The target is a rhodanese-like domain-containing protein from Pseudonocardiaceae.

Target sequence: MQVKEIDVDGFASARDGFEVLDVRSPEEFASGHVPGAVNVPLPGLGAVAGRFAGQRVFVICQSGGRSATAARTLTAAGADATSVAGGTAGWLESGRRVDTGL

Starting nanobody, numbered sequentially along the chain: QVQLQESGGGLVQPGGSLRLSCAASGFNESDLSLYWVRQAPEKGLEWVSTIMVPVNITYYKDSVKGRFTVSRDNAKNTLYLQMNSLKPEDAAQYYCATRELFRLRRTVYRGQGTQVTVSS

Computed backbone of the complex, before any changes:
């Protein structure tokens, strides 16, 4: 199953109105994350993936690997999931703001 | 409505132990995680640990790993934080918190907190 993918600039333009799932650890998330993202750490994603069925969601991790895995899990559960290539690292390199904490 | 109430704080000597409790009500199935956070004087909120519901996968800040254990009593909707080998840097007001997954709510819910003091 091929994973839908978007680069950081495309993600920034397309994200409004959709959930952004950050699949990194809570510690990584707390240290800096895309504004409005919700932390759903990858090890627990399978248990809750069905809650996103029928929804368009973006999935982000640190550099793109974990979010591609997460997007496959979400797609199998019925979500319209797109992985953000370059991840939070790419977001920061593009000069965009992050929030900290929960 | 989600309501959280922390208890179990107190004064201990370095190396001592405390068990914090968080009574949760109004928590629904769409809430993904329960958190322990802490705040020391003149500092921001610091994440300490997470437990993902319902699978009970746990995560810890590196500085507390091996010393703190988070657990949940599913029947009582109660979250616990067992804190062992306490250090002066662990002294803080401790809060349990939750955040809803869906955009219907954007705020972190937390209780009033419970104070942990570590002094010789």
């Amino acid at each position: 199953m091929q994973v839908k993918e978007i680069d950081v600039d495309g993600f920034a333009s397309a994200r409004d109105g959709f959930e952004v799932l950050d699949v990194r650890s809570p510690e990584e998330f707390a240290s800096g994350h895309v504004p409005g993202a919700v932390n759903v750490p990858l090890p627990g994603l399978g248990a809750v993936a069905g809650r996103f069925a029928g929804q368009r969601v973006f999935v982000i991790c640190q550099s793109g690997g974990r979010s591609a895995t997460a997007a496959r899990t979400l797609t199998a559960a019925g979500a319209d999931a797109t992985s953000v290539a370059g991840g939070t690292a790419g977001w920061l390199e593009s000069g965009r703001r992050v929030d900290t904490g929960l | 409505q989600v309501q959280l109430q922390e208890s179990g704080g107190g004064l201990v000597q370095p190396g001592g132990s405390l068990r914090l409790s968080c009574a949760a009500s109004g928590f629904n199935e769409s809430d993904l995680s329960l958190y322990w956070v802490r705040q020391a004087p003149e500092k921001g909120l610091e994440w300490v640990s997470t437990i993902m519901v319902p699978v009970n996968i746990t995560y810890y800040k590196d500085s507390v790993k091996g010393r703190f254990t988070v657990s949940r009593d599913n029947a009582k909707n109660t979250l616990y934080l067992q804190m062992n080998s306490l250090k002066p840097e662990d002294a803080a007001q401790y809060y349990c918190a939750t955040r809803e997954l869906f955009r219907l709510r954007r705020t972190v819910y937390r209780g009033q907190g419970t104070q942990v003091t570590v002094s010789s």

All structures and outcomes here are computed predictions, and none has been checked by experiment.

## Mutant 1: CDR2 and CDR3

With M52W, Y59M, L101W and V108I, computed binding goes down sharply. Originally, the binder's M52 rests on target P41 and G44, Y59 on target P26 and P41, and V108 on target L102. The mutant cannot be placed reliably, so no single swap takes the blame.

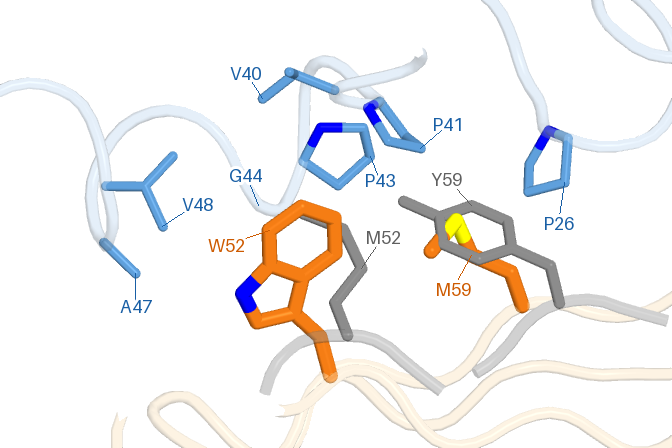
M52W and Y59M near target P26, P41 and G44, with old side chains gray, new ones orange and target residues blue. The close-ups each come from a single predicted structure, whose polar contacts are dashed; only those that persist from model to model count as bonds in the text.

## Mutant 2: position 59

Y59L alone scores about level with the start, which stays. Leucine keeps target P26 and P41 and adds P43, while some packing elsewhere is lost. These prolines seem content with a nonaromatic hydrophobic partner.

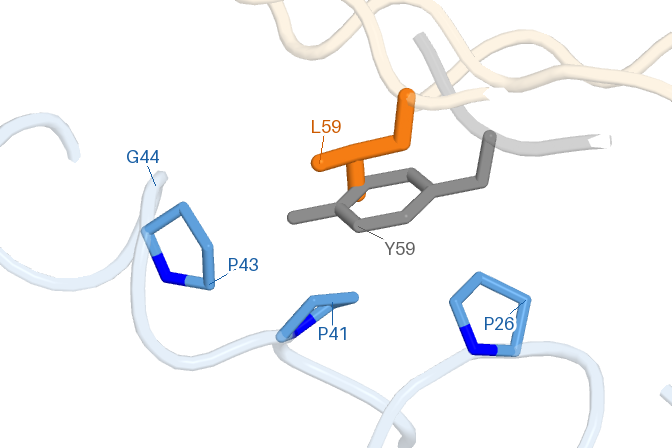
Y59L beside target P26, P41 and P43.

## Mutant 3: position 106

R106S, in CDR3, comes out ahead in the prediction and is kept. Neither side chain holds a steady contact, so the effect looks indirect. The binder shifts: its V55 reaches target V48 and its Y59 hydrogen-bonds to the target's P43 backbone, while its M52 loses packing.

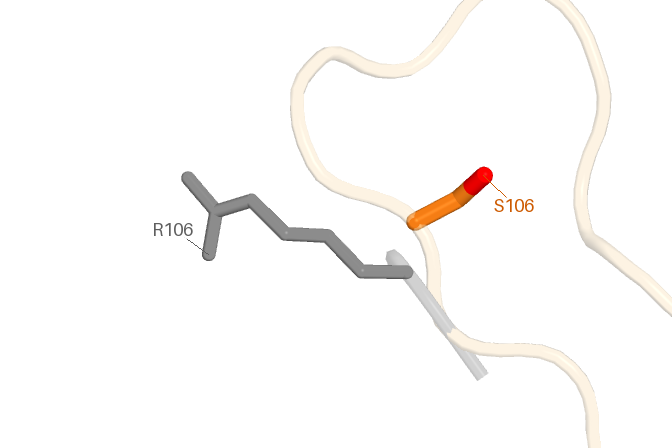
R106S, with no target residue near enough to draw.

## Mutant 4: CDR1 and CDR2

Together, S30N, D31I and V55T are predicted to stabilize the complex, and they carry forward. Binder D31 gives up a salt bridge to target R51, and the new side chains hardly engage. The binder moves again, though, bringing its E29 against R51 and its L32 onto target V48, which may outweigh the loss.

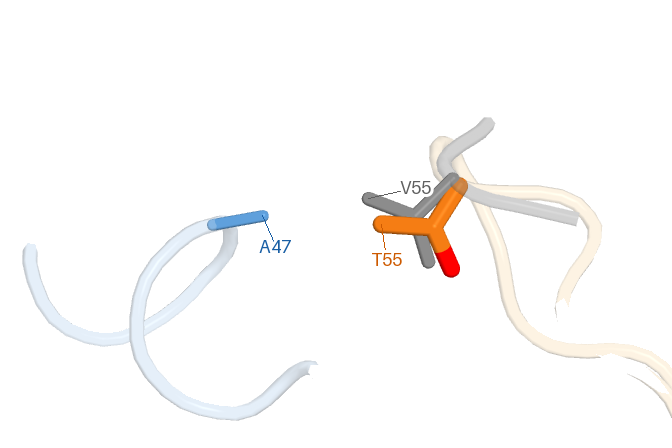
V55T near target A47, with the old binder laid onto the new pose.

## Mutant 5: all three loops

E29D, Y59R, L104Y and R105Y fall far behind the best design so far in the prediction, leaving no dependable binding mode. A shorter aspartate might strain the salt bridge from binder E29 to target R51, and arginine at 59 would put charge against the target's prolines. Neither idea is tested alone.

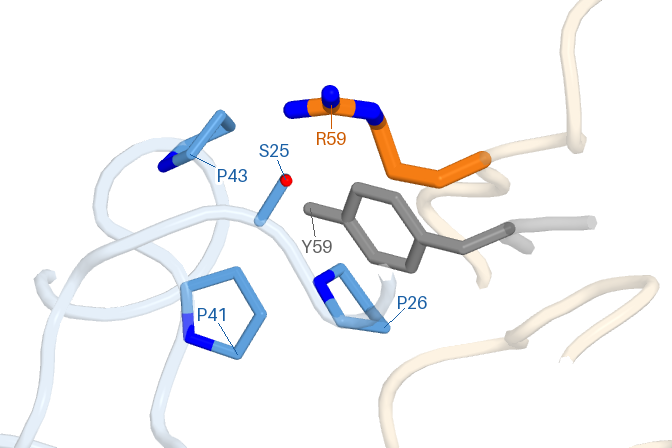
Y59R beside target S25, P26, P41 and P43.

## Mutant 6: positions 32, 52, 101 and 104

With L32F, M52L, L101I and L104G, computed binding goes up, and all four are kept. Binder F32 retains target V48 and F52 and adds R51, plausibly because a ring covers more of that helix. Binder L52 stays on target P41 and I101 on target V38. The backbone of binder G104 hydrogen-bonds to target E19 as binder F102 lets go of it. The credit belongs to the set.

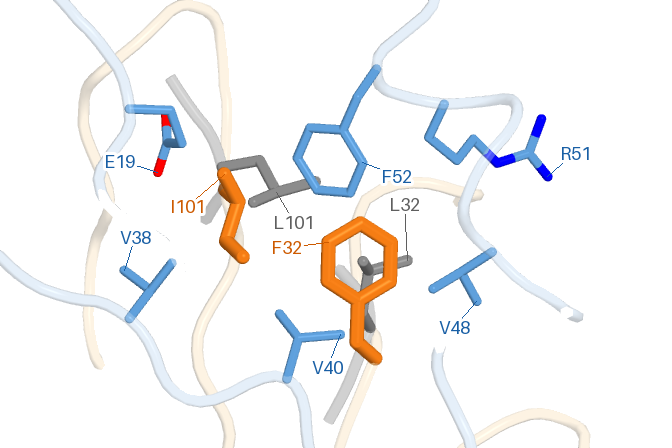
L32F and L101I among target V38, V48, R51 and F52.

## Mutant 7: two hydroxyls

S33A and T50A leave the prediction essentially unchanged and are not kept. Binder S33 only grazes target N39, and alanine at 50 meets target P26 as threonine does, so both hydroxyls appear dispensable.

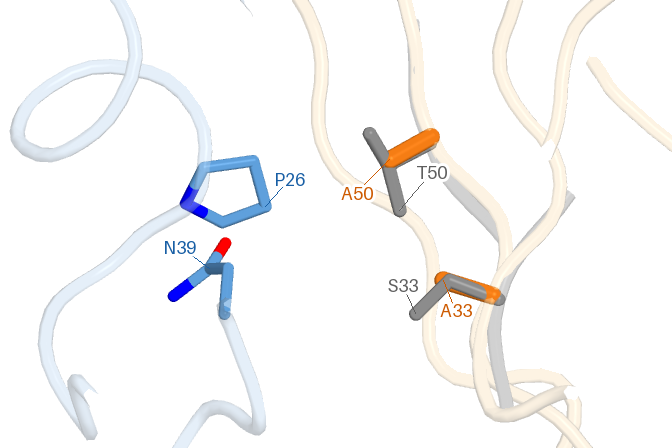
T50A and S33A with target P26 and N39.

## Mutant 8: CDR1 and position 59

F32A, S33I, Y35L and Y59R are far inferior by the score, and the binder's placement becomes uncertain. The set removes rings from target V48 and F52, from target L102 and from the target's prolines all at once, so lost packing is a reasonable guess.

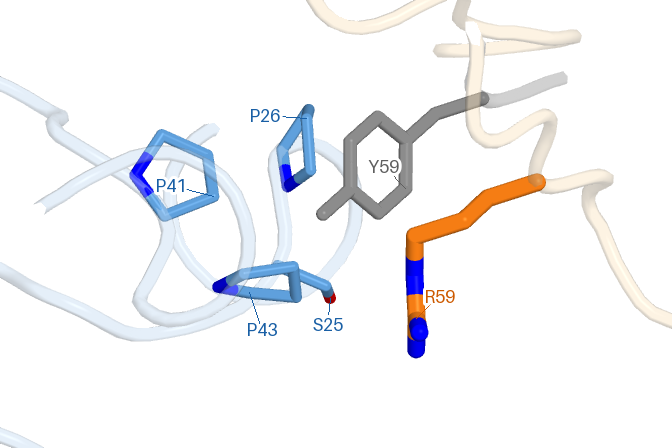
Y59R near target S25, P26, P41 and P43.

## Mutant 9: binder position 102

F102N makes no real difference to computed binding and is dropped. By now this CDR3 phenylalanine has no stable partner, and asparagine merely brushes target E19, so there is probably little to lose.

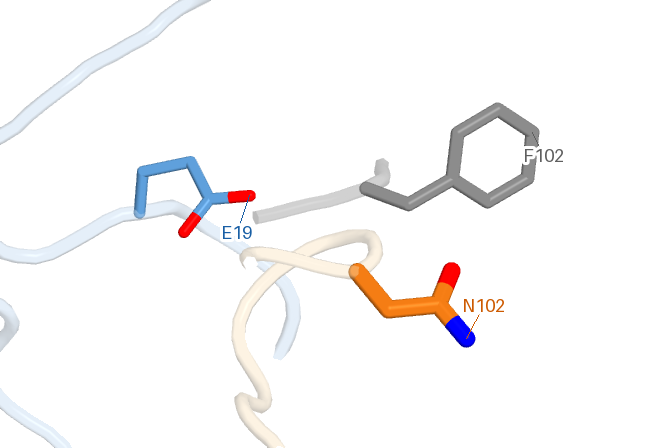
F102N next to target E19.

## Mutant 10: two serines

S33Q and S106W are predicted to destabilize the complex. Both serines sit at the edge of contact, whereas glutamine hydrogen-bonds to the target's N39 backbone and tryptophan lies on target V38. These added contacts do not explain the decline.

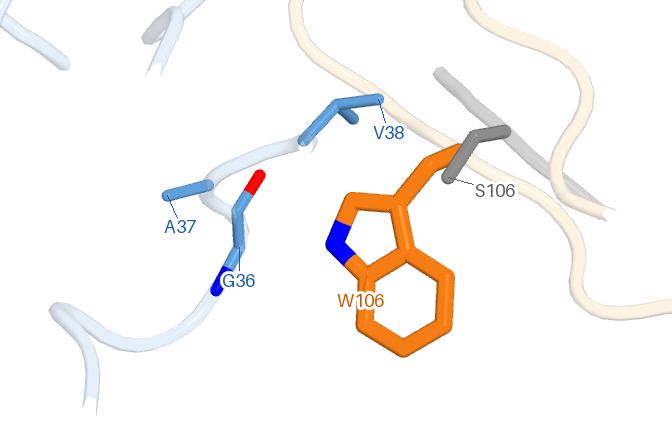
S106W beside target G36, A37 and V38.

## Mutant 11: charge in CDR2 and CDR3

L52E, V53D, R99L and S106N roughly tie with the best design so far, which stands. Glutamate still leans on target P41, presumably through its methylenes. Leucine at 99 loses arginine's packing on target V38 and its hydrogen bond to the target's L102 backbone, at no evident net cost.

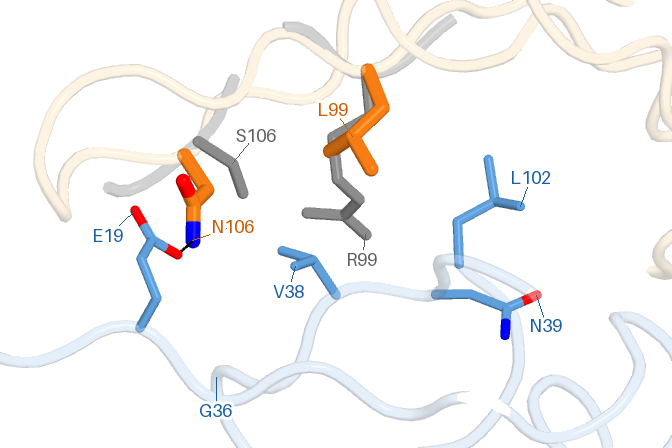
R99L and S106N near target G36, V38 and L102.

## Mutant 12: positions 35 and 106

The pair Y35A and S106T is superior by the score and is adopted. Alanine still touches target L102, while threonine only skims target G36 to V38. Binder F32 gains target V38 and V40, and binder R99 gains target F29. Removing the bulky tyrosine may let the surfaces settle closer, though neither swap is isolated.

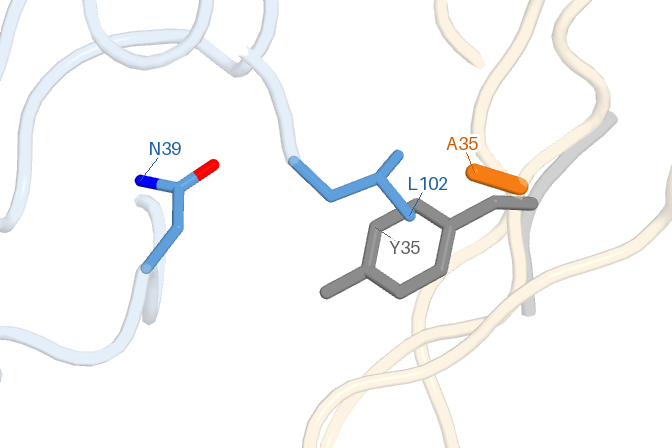
Y35A with target N39 and L102.

## Mutant 13: position 53

With V53L, computed binding holds steady, and valine stays. Either CDR2 side chain makes only glancing contact with target V48, so the extra carbon apparently finds nothing to fill.

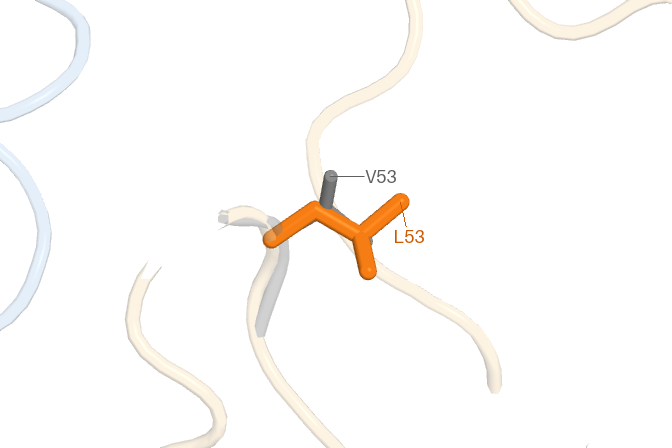
V53L, with no target residue within drawing range.

## Mutant 14: position 32 and CDR2

F32Y, T50R, P54L and Y59D send computed binding far down, and no credible complex emerges. The old residues cover largely nonpolar surface, including target V40, V48, P26, A47 and P41. Burying a hydroxyl and two charges there is likely to be costly.

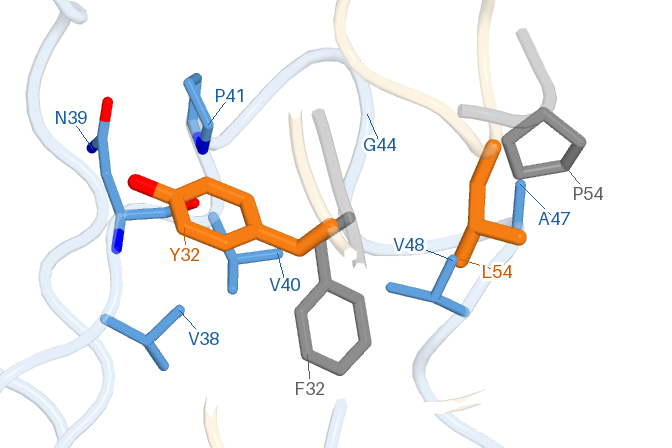
F32Y and P54L laid onto the earlier pose, near target V38, V40, A47 and V48.

## Mutant 15: position 104

G104H comes out about even in the prediction, so glycine remains. Histidine keeps the backbone hydrogen bond to target E19, bonds to it through the side chain too, and lies against target G17 to E19. The richer contacts bring no clear benefit.

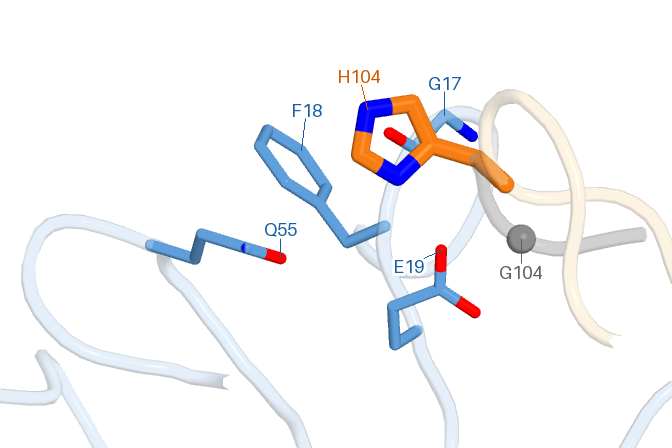
G104H beside target G17, F18 and E19.

## Mutant 16: positions 29, 32 and 102

E29Y, F32R and F102Y are predicted to destabilize the complex severely, leaving its geometry unresolved. Arginine would bring charge among target V38, V40, V48 and F52, right beside target R51. That is a plausible cause, but binder E29, which rests on R51, changes too.

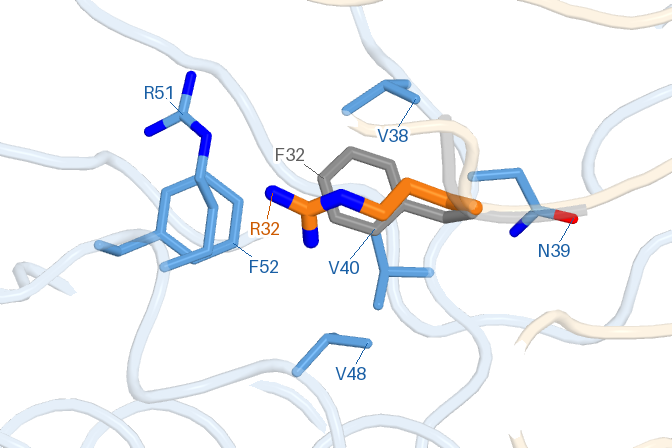
F32R laid onto the earlier pose, among target V38, V40, V48, R51 and F52.

## Mutant 17: positions 52 and 99

L52E and R99L have little effect on the score and are not kept. Glutamate loosens from target P41, and leucine holds target V38 but loses F29 and the bond to L102. The binder shifts, its F32 trading target V38 and R51 for P41 and G44, which may compensate.

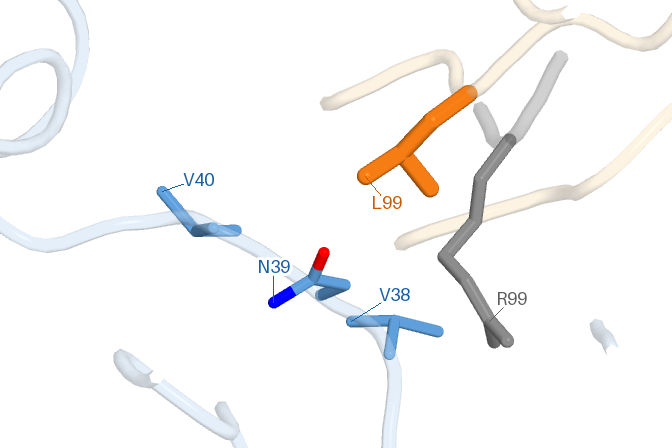
R99L near target V38, N39 and V40, with the old binder laid onto the new pose.

## What the target wants

The best design overall is mutant 12, far ahead of the start in the prediction and with a confidently modelled interface. It carries S30N, D31I, L32F, Y35A, M52L, V55T, L101I, L104G and R106T.

Final sequence: QVQLQESGGGLVQPGGSLRLSCAASGFNENIFSLAWVRQAPEKGLEWVSTILVPTNITYYKDSVKGRFTVSRDNAKNTLYLQMNSLKPEDAAQYYCATREIFRGRTTVYRGQGTQVTVSS

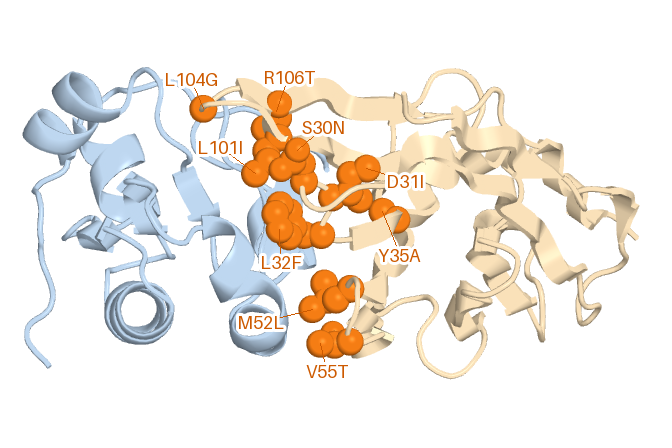
The final complex, target pale blue and binder pale orange, with side chains changed from the start as orange spheres.

The predictions favor hydrophobic cover on two patches. Binder F32 sits among target V38, V40, V48, R51 and F52, with binder I101 alongside. Binder W47, T50, L52, I57 and Y59 cover target P26, P41 and P43, and leucine also serves at 59.

Polar contacts lie around these patches: binder E29 and N30 meet target R51, and the backbone of binder R103 and G104 bonds to target E19. Alanine at binder 35, facing target L102, is favored together with threonine at 106, where serine also beats arginine. Binder positions 52, 53, 99, 102 and 104 tolerate some quite different or larger side chains without gain.

The predictions argue against small, polar or charged replacements for binder F32, and against charge at 59. Every severe drop involves one of those two positions, though always alongside other swaps. Extra contacts at the rim do not by themselves raise computed binding.